Scientist: This site on a Chryseobacterium FAD-binding oxidoreductase mixes lysines and acids with hydrophobic side chains and exposed backbone. How can a nanobody satisfy them all?

The target sequence is: MNSFYKLKTVKVQKDTSDAVNVAVEIPEELKDKFRFKQGQYLNFRMMIDGNEERRSYSICNAPSEKSNTLEVLVKLLEGGKVSGYFNEHLHMDEILEVMPPMGGLTHLITRQT

The starting nanobody is: QVKLEESGGGLVQAGRSLRLSCAASEHLSSLYQMGWFRQAPGKERESVAVIFLDDGFISYADSVKGRFTISRDNAKKTLYLQMNSLKPEDTAVYYCAAKSKTKTGWASWGQGTQVTVSS

The two are predicted to dock like this:
């Protein structure tokens, strides 16, 4: 519920010089926990320079029972620690720590970094 | 910065096994993650296997799942990759890498060890 799960990166595709499309694979045993509605976001955590950093990115693929992936578009923010990692260092098959989908239309107002 | 040194590479016939070792200059518990990566000529470097050093969570690339096993020996400060049922497609330079708790990303890399699988 409020836990971070370890999910495999299955897509890292540069969109432009300033954004990357990242997808994580949802294993069958986590499918119910990671079911999502349009407009929700994923929370990621990672260790950067000795500190735990958390960021939210909106889910950008359509909900589908046949899909076992969740995708986010991560824009590179100048000085952004997490967005910099996603855009410059993330590799296929890398494991990301991800909380189940949260939010809705109201949470879309929340700034992402 | 942790120093990493790979060993155990070589020439081996398809279907056979090799075990790679990666000696670290510090205790593995001081690291966040370790992993094995590989790069074949003309291809991008790819992840092979990753382990989280706090809880032991392991992930493998689909191409090696069921054939390769990552493991560690904390007392010897050593990470291993057992490679069974080797295929010519596994031919590559294999790298050991680490994510520290104090630096961003895969910041520490070994020099690599060549694995060549002949048919």
């Amino acid at each position: 519920m409020n836990s971070f799960y370890k999910l495999k990166t299955v897509k890292v595709q540069k969109d432009t010089s300033d954004a990357v499309n990242v997808a994580v694979e949802i294993p069958e045993e986590l499918k119910d926990k990671f079911r999502f509605k349009q407009g929700q976001y994923l929370n990621f955590r990672m260790m950067i320079d000795g500190n735990e950093e958390r960021r939210s990115y909106s889910i950008c693929n359509a909900p589908s029972e046949k899909s076992n992936t969740l995708e986010v578009l991560v824009k590179l923010l100048e000085g952004g620690k997490v967005s910099g990692y996603f855009n410059e260092h993330l590799h296929m098959d890398e494991i990301l720590e991800v909380m189940p989908p949260m939010g809705g239309l109201t949470h879309l107002i929340t700034r992402q970094t | 910065q942790v120093k990493l040194e790979e060993s155990g590479g070589g020439l081996v016939q398809a279907g056979r096994s090799l075990r790679l070792s990666c000696a670290a200059s510090e205790h593995l518990s001081s690291l966040y993650q370790m992993g094995w990566f590989r790069q074949a000529p003309g291809k991008e470097r790819e992840s092979v296997a990753v382990i989280f050093l706090d809880d032991g969570f392991i992930s493998y690339a689909d191409s090696v799942k069921g054939r390769f096993t990552i493991s560690r020996d904390n007392a010897k400060k050593t990470l291993y990759l057992q490679m069974n049922s080797l295929k010519p497609e596994d031919t590559a330079v294999y790298y050991c890498a680490a994510k520290s708790k104090t630096k961003t990303g895969w910041a520490s890399w070994g020099q690599g060890t060549q694995v060549t699988v002949s048919s």

Colleague: We can ask mutation by mutation, comparing each trial with the parent, the best design so far. All structures and binding changes here are computed predictions, not observations. Numbering runs sequentially along each chain, not by an antibody scheme.

Scientist: With glutamine in place of Asp55 in CDR2 and arginine in place of Lys103 in CDR3, is the complex more or less stable?

Colleague: Much less stable, by prediction, with no reliable placement on the target. Asp55 forms a salt bridge with the target's Lys6, which neutral glutamine cannot, while Lys103 only grazes the target's Asp49 and Gly50. Either mutation could be responsible.

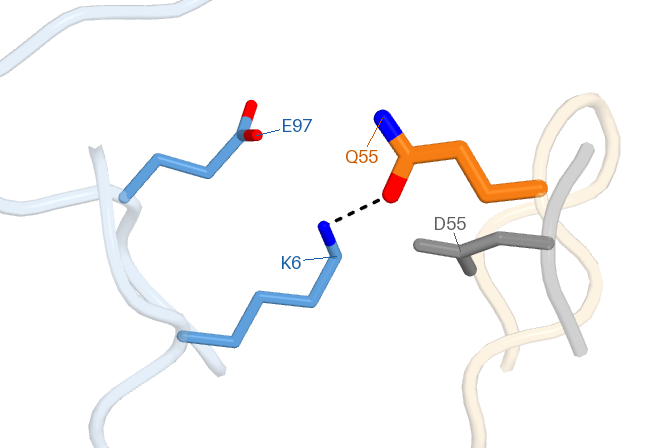
Glutamine in place of Asp55 near the target's Lys6 and Glu97, with the old side chain gray, the new orange and target residues blue. In every panel, a dashed line is a polar contact in that particular model; some don't hold up in repeat predictions, and the text doesn't count them.

Scientist: What's the verdict on tryptophan in place of Asp55 with arginine in place of Gly105 in CDR3?

Colleague: Unfavorable, with far weaker predicted binding and no dependable pose. Again the charge partnering Lys6 is removed, but arginine also adds bulk where glycine skims the target's Tyr85.

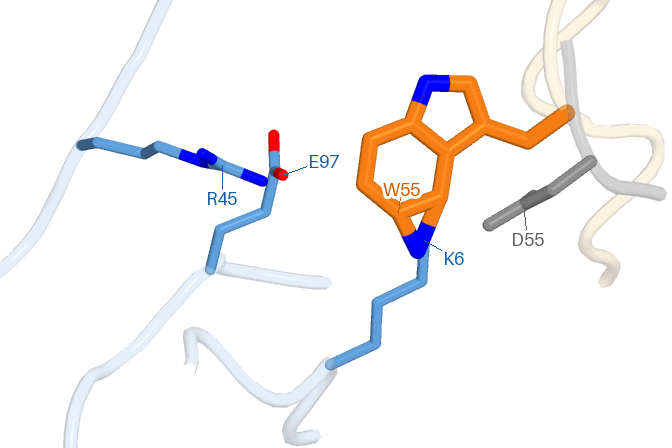
Tryptophan in place of Asp55, with the target's Lys6, Arg45 and Glu97.

Scientist: Is the effect of threonine in place of Ile58, in CDR2, positive, negative or null?

Colleague: Null for predicted affinity, so the parent stays. Neither side chain touches the target consistently.

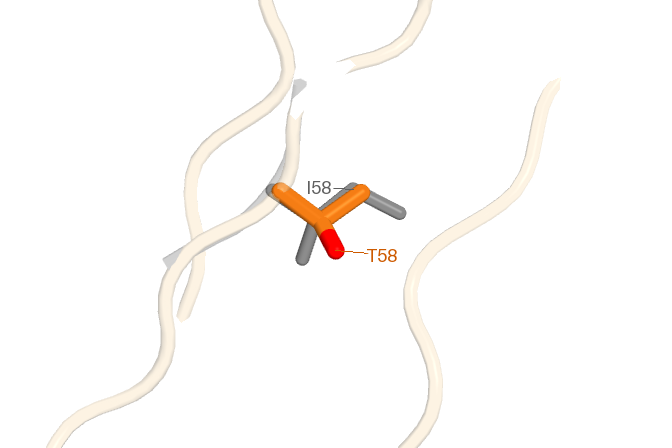
Threonine in place of Ile58, with no target residue close enough to draw.

Scientist: With threonine in place of Phe57 in CDR2 and tyrosine in place of Thr104 in CDR3, does the nanobody hold on as well?

Colleague: Yes, and it is predicted to hold better, becoming the parent. Tyr104 gives up threonine's hydrogen bond to the target's Asp49, but keeps Ile48 and Tyr85, reaches His89 and hydrogen-bonds to the backbone of Lys81 and Tyr85. Thr57 keeps Lys6 but leaves Ile95. The binder's Tyr32 and Gln33 also gain backbone hydrogen bonds to Met47 and Ile95, respectively. The credit belongs to the pair.

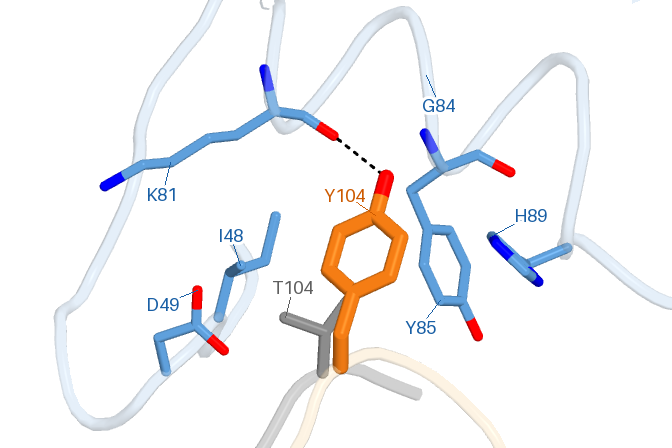
Tyrosine in place of Thr104 among the target's Ile48, Lys81, Tyr85 and His89.

Scientist: True or false: phenylalanine in place of Thr57, with threonine in place of Ile58, strengthens binding.

Colleague: False; predicted binding weakens. The ring regains the target's Ile95, but those new backbone bonds from Tyr32 and Gln33 disappear. Since Thr58 was neutral earlier, the ring probably seats the nanobody less well.

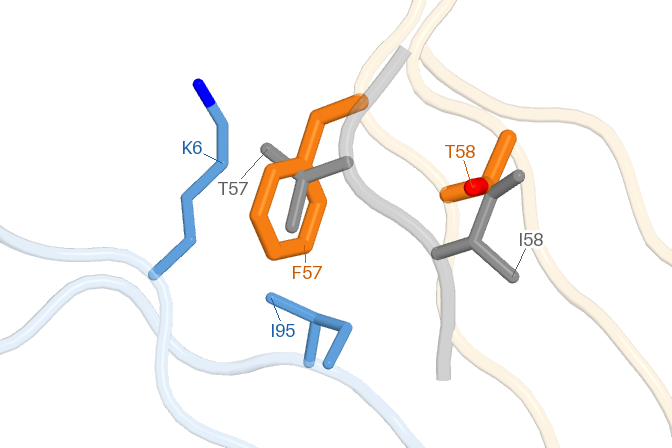
Phenylalanine in place of Thr57 and threonine in place of Ile58, with the target's Lys6 and Ile95.

Scientist: Does aspartate in place of Trp106, in CDR3, raise, lower or preserve binding?

Colleague: It lowers predicted binding sharply, leaving the pose uncertain. Tryptophan lies against the target's His91 and Glu94 and hydrogen-bonds to Tyr85 and Glu94. Aspartate lacks that broad surface and probably repels Glu94.

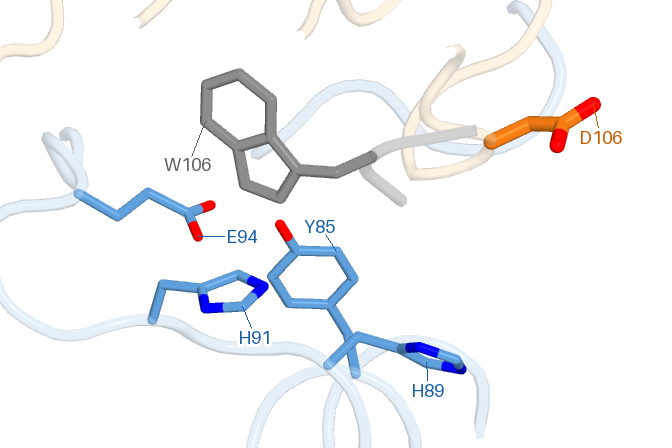
Aspartate in place of Trp106, overlaid on the parent's pose, with the target's Tyr85, His91 and Glu94.

Scientist: Would arginine in place of both Ser59 in CDR2 and Lys101 in CDR3 make the complex more or less stable?

Colleague: Far less stable in the model, with no settled pose. Ser59 nestles against the target's Lys8 and Ile95 and bonds to Asp93's backbone, so a long cation may fit poorly. Lys101 bonds to the target's Gly50 through backbone alone, making it the lesser suspect.

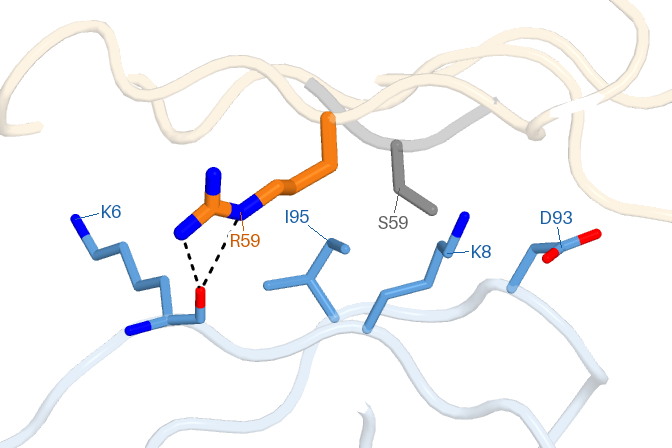
Arginine in place of Ser59, with the target's Lys6, Lys8, Asp93 and Ile95.

Scientist: What's the verdict on arginine in place of Gln33, in CDR1?

Colleague: Strongly unfavorable for predicted binding, and the pose becomes unreliable. Glutamine hydrogen-bonds to the backbone of the target's Ile95; arginine may be too long for that position.

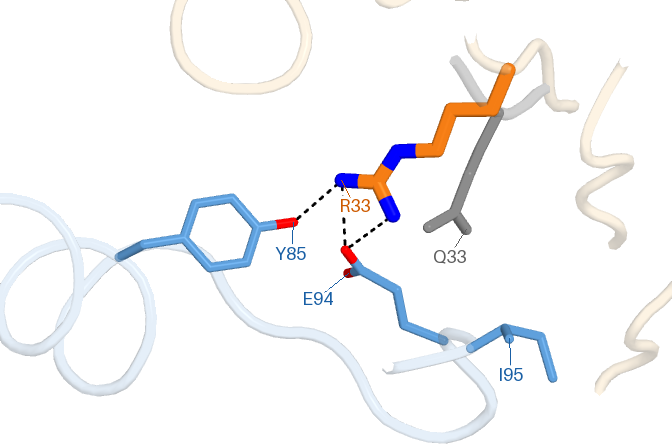
Arginine in place of Gln33, with the target's Tyr85, Glu94 and Ile95.

Scientist: Is the effect of glycine in place of Lys103 positive, negative or null?

Colleague: Positive for predicted affinity, and it is carried forward. Lysine merely brushes the target's Asp49, whereas glycine bonds to it backbone to backbone, perhaps because the loop can bend more freely. The binder's Val50 also meets Glu94.

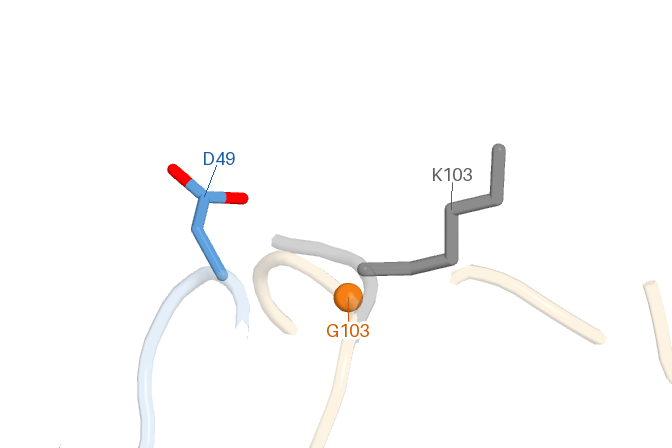
Glycine in place of Lys103 beside the target's Asp49.

Scientist: With arginine in place of Lys99, in CDR3, does the nanobody hold on as well?

Colleague: Yes, and better by prediction, giving a new parent. Arginine keeps lysine's salt bridge to the target's Glu94 and its contacts with Tyr85. Its branched tip offers more hydrogen-bond donors, and it now also bonds to Met47's backbone.

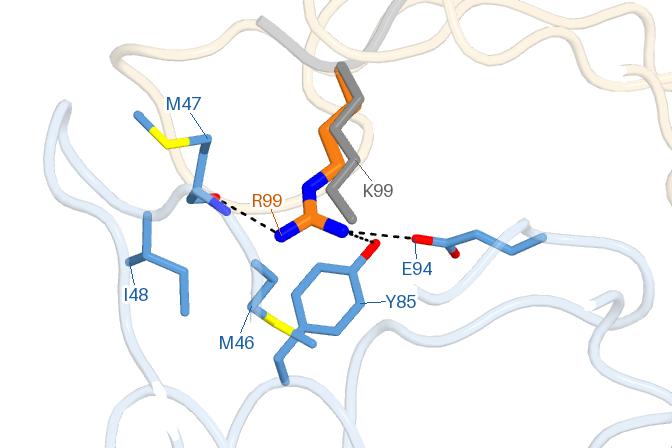
Arginine in place of Lys99, with the target's Met47, Tyr85 and Glu94.

Scientist: True or false: glycine in place of Phe52, in CDR2, with histidine in place of Ser59 strengthens binding.

Colleague: False; predicted binding is far weaker, without a trustworthy pose. Phe52's ring covers the target's Lys6, Ile95 and Glu97. Glycine may loosen CDR2, or histidine may crowd serine's niche by Lys8.

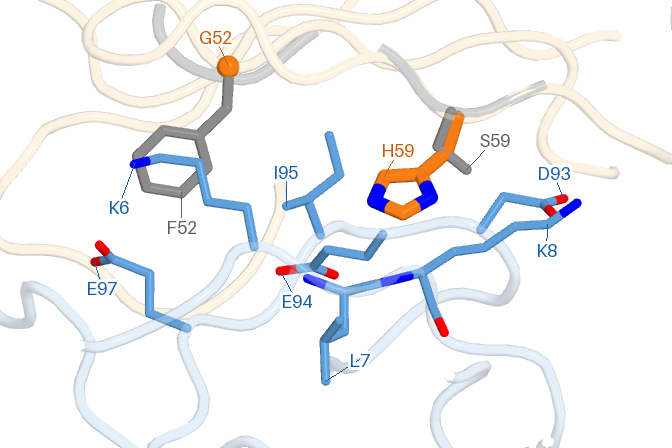
Glycine in place of Phe52 and histidine in place of Ser59, overlaid on the parent's pose, with the target's Lys6, Lys8 and Ile95.

Scientist: Does serine in place of Phe52 with alanine in place of Gly103 raise, lower or preserve binding?

Colleague: It lowers predicted binding greatly. Serine hydrogen-bonds to the target's Lys6 but leaves Ile95 and Glu97. Alanine loses the backbone bond to Asp49, and the binder's Tyr32 loses its bond to Met47. The mutations' shares cannot be separated.

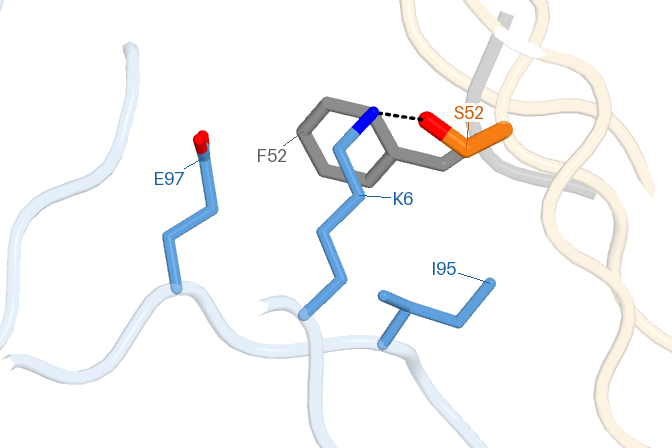
Serine in place of Phe52, with the target's Lys6, Ile95 and Glu97.

Scientist: With tyrosine in place of Arg99, is the complex more or less stable?

Colleague: Less stable, the model says. Tyrosine rests against the target's Met46 and Tyr85 and still bonds to Met47's backbone, but loses the Glu94 salt bridge and the Tyr85 hydrogen bond. Positive charge seems to matter here.

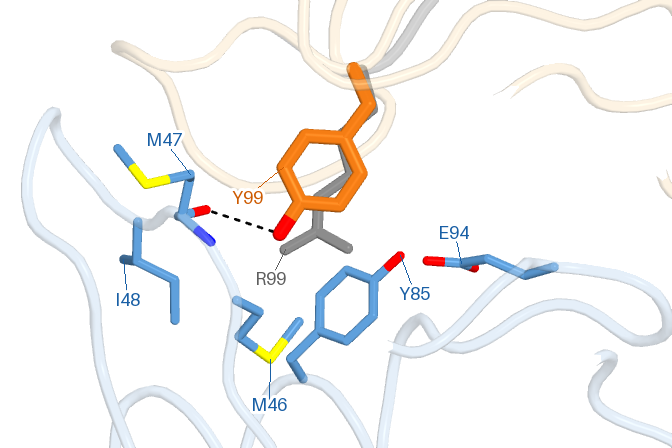
Tyrosine in place of Arg99, with the target's Met46, Met47, Tyr85 and Glu94.

Scientist: What's the verdict on phenylalanine in place of Ile51, in CDR2?

Colleague: Unfavorable, with a large predicted loss and no clear pose. Ile51 hardly reaches the target's Ile95, so contacts don't explain this. The ring might disturb the nanobody's own core.

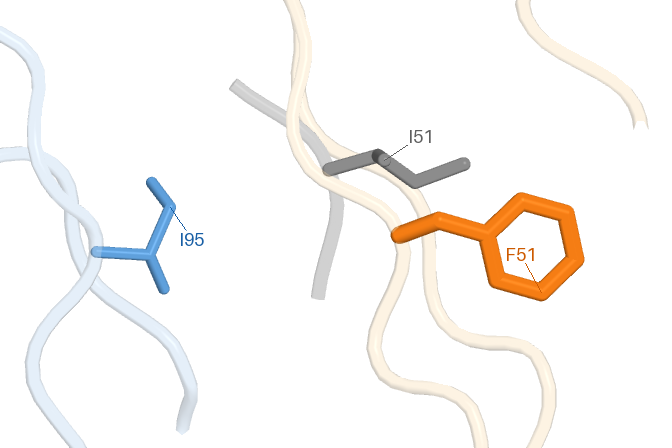
Phenylalanine in place of Ile51, with the target's Ile95.

Scientist: Is the effect of valine in place of Tyr104 with lysine in place of Trp106 positive, negative or null?

Colleague: Strongly negative for predicted affinity, with the pose unresolved. Both rings engage the target's Tyr85, with Tyr104 extending to His89 and Trp106 to His91. Neither replacement offers a comparable flat surface, though their separate costs are unknown.

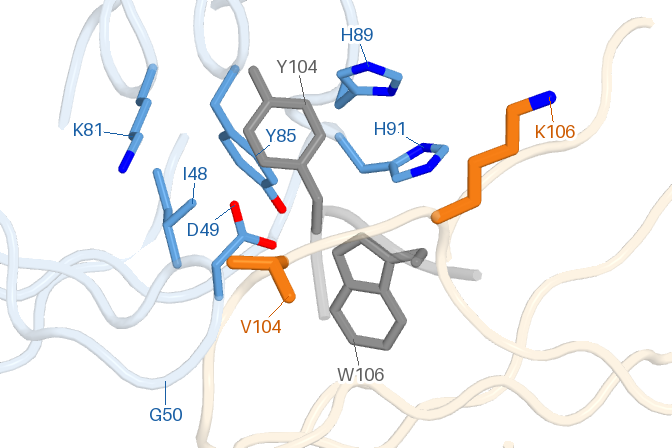
Valine in place of Tyr104 and lysine in place of Trp106, overlaid on the parent's pose, with the target's Tyr85, His89 and His91.

Scientist: With valine in place of Asp55, does the nanobody hold on as well?

Colleague: No, it is predicted to hold far less well, with no convincing pose. This mutation stands alone, and valine cannot form the salt bridge to the target's Lys6, supporting a need for negative charge here.

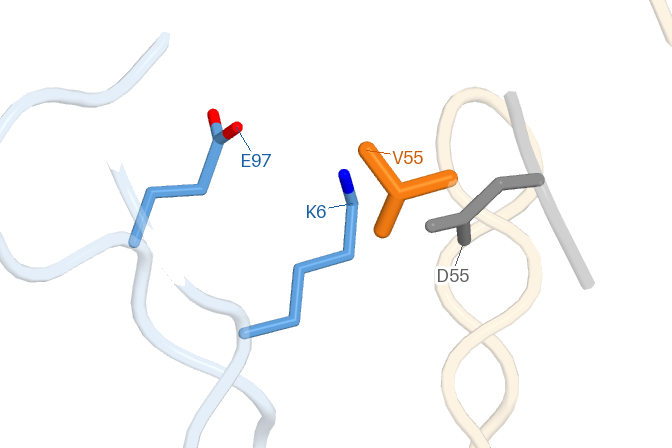
Valine in place of Asp55, overlaid on the parent's pose, with the target's Lys6 and Glu97.

Scientist: True or false: alanine in place of Phe52 with threonine in place of Ile58 strengthens binding.

Colleague: True, predicted binding improves, and both enter the parent. Alanine keeps only the target's Lys6, and Thr58, like isoleucine, just skims Ile95, so contacts don't explain the gain. The ring is evidently dispensable, so the glycine and serine variants may have suffered from their accompanying mutations.

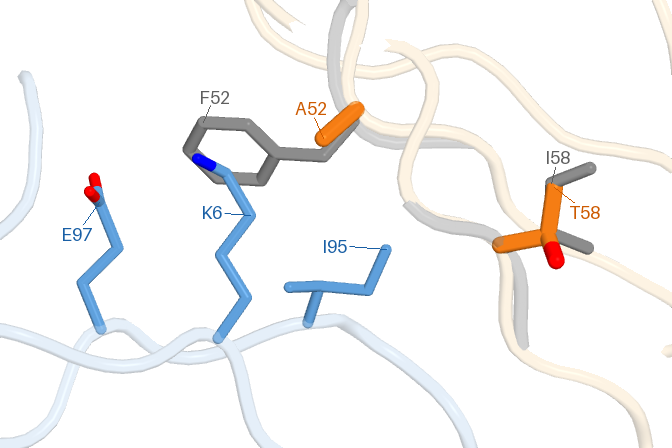
Alanine in place of Phe52 and threonine in place of Ile58, with the target's Lys6, Ile95 and Glu97.

Scientist: Does arginine in place of Tyr32, in CDR1, with leucine in place of Ile51 raise, lower or preserve binding?

Colleague: It lowers predicted binding steeply. Arginine still touches the target's Met47 but loses tyrosine's contact with Met46 and its hydrogen bonds to Glu97 and Met47's backbone. The binder's Gly103 also releases Asp49. Leucine stays peripheral, though it could contribute.

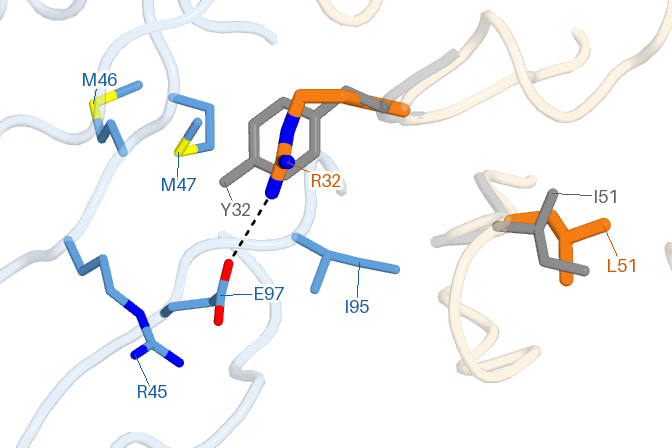
Arginine in place of Tyr32 and leucine in place of Ile51, with the target's Met46, Met47, Ile95 and Glu97.

Scientist: Which design is best overall?

Colleague: The one carrying Ala52, Thr57, Thr58, Arg99, Gly103 and Tyr104, predicted to bind far better than the start, with a confidently modelled interface.

Its sequence is: QVKLEESGGGLVQAGRSLRLSCAASEHLSSLYQMGWFRQAPGKERESVAVIALDDGTTSYADSVKGRFTISRDNAKKTLYLQMNSLKPEDTAVYYCAARSKTGYGWASWGQGTQVTVSS

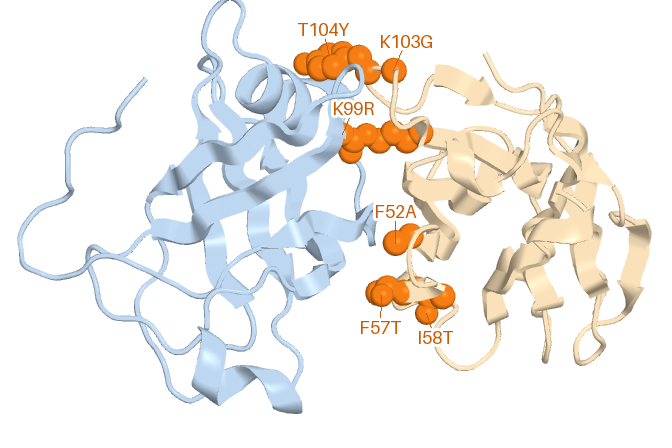
The final complex, with the target pale blue, the binder pale orange and side chains that differ from the start as orange spheres.

Scientist: So what does this target want from a binder?

Colleague: The predictions favor complementary charges: the binder's Asp55 against the target's Lys6, and Arg99 against Glu94. They favor aromatics that also hydrogen-bond, with Tyr104 and Trp106 around the target's Tyr85, and Tyr32 over Met46 and Met47. The target's exposed backbone suits the binder's Gln33, Ser59 and flexible Gly103, while compact Ala52 and Thr57 suit the surface by Lys6.

They argue against neutralizing positions 55 or 99, stripping those aromatic rings, or adding bulk at 33, 51 and probably 57 and 59, although some of that evidence comes only from paired mutations.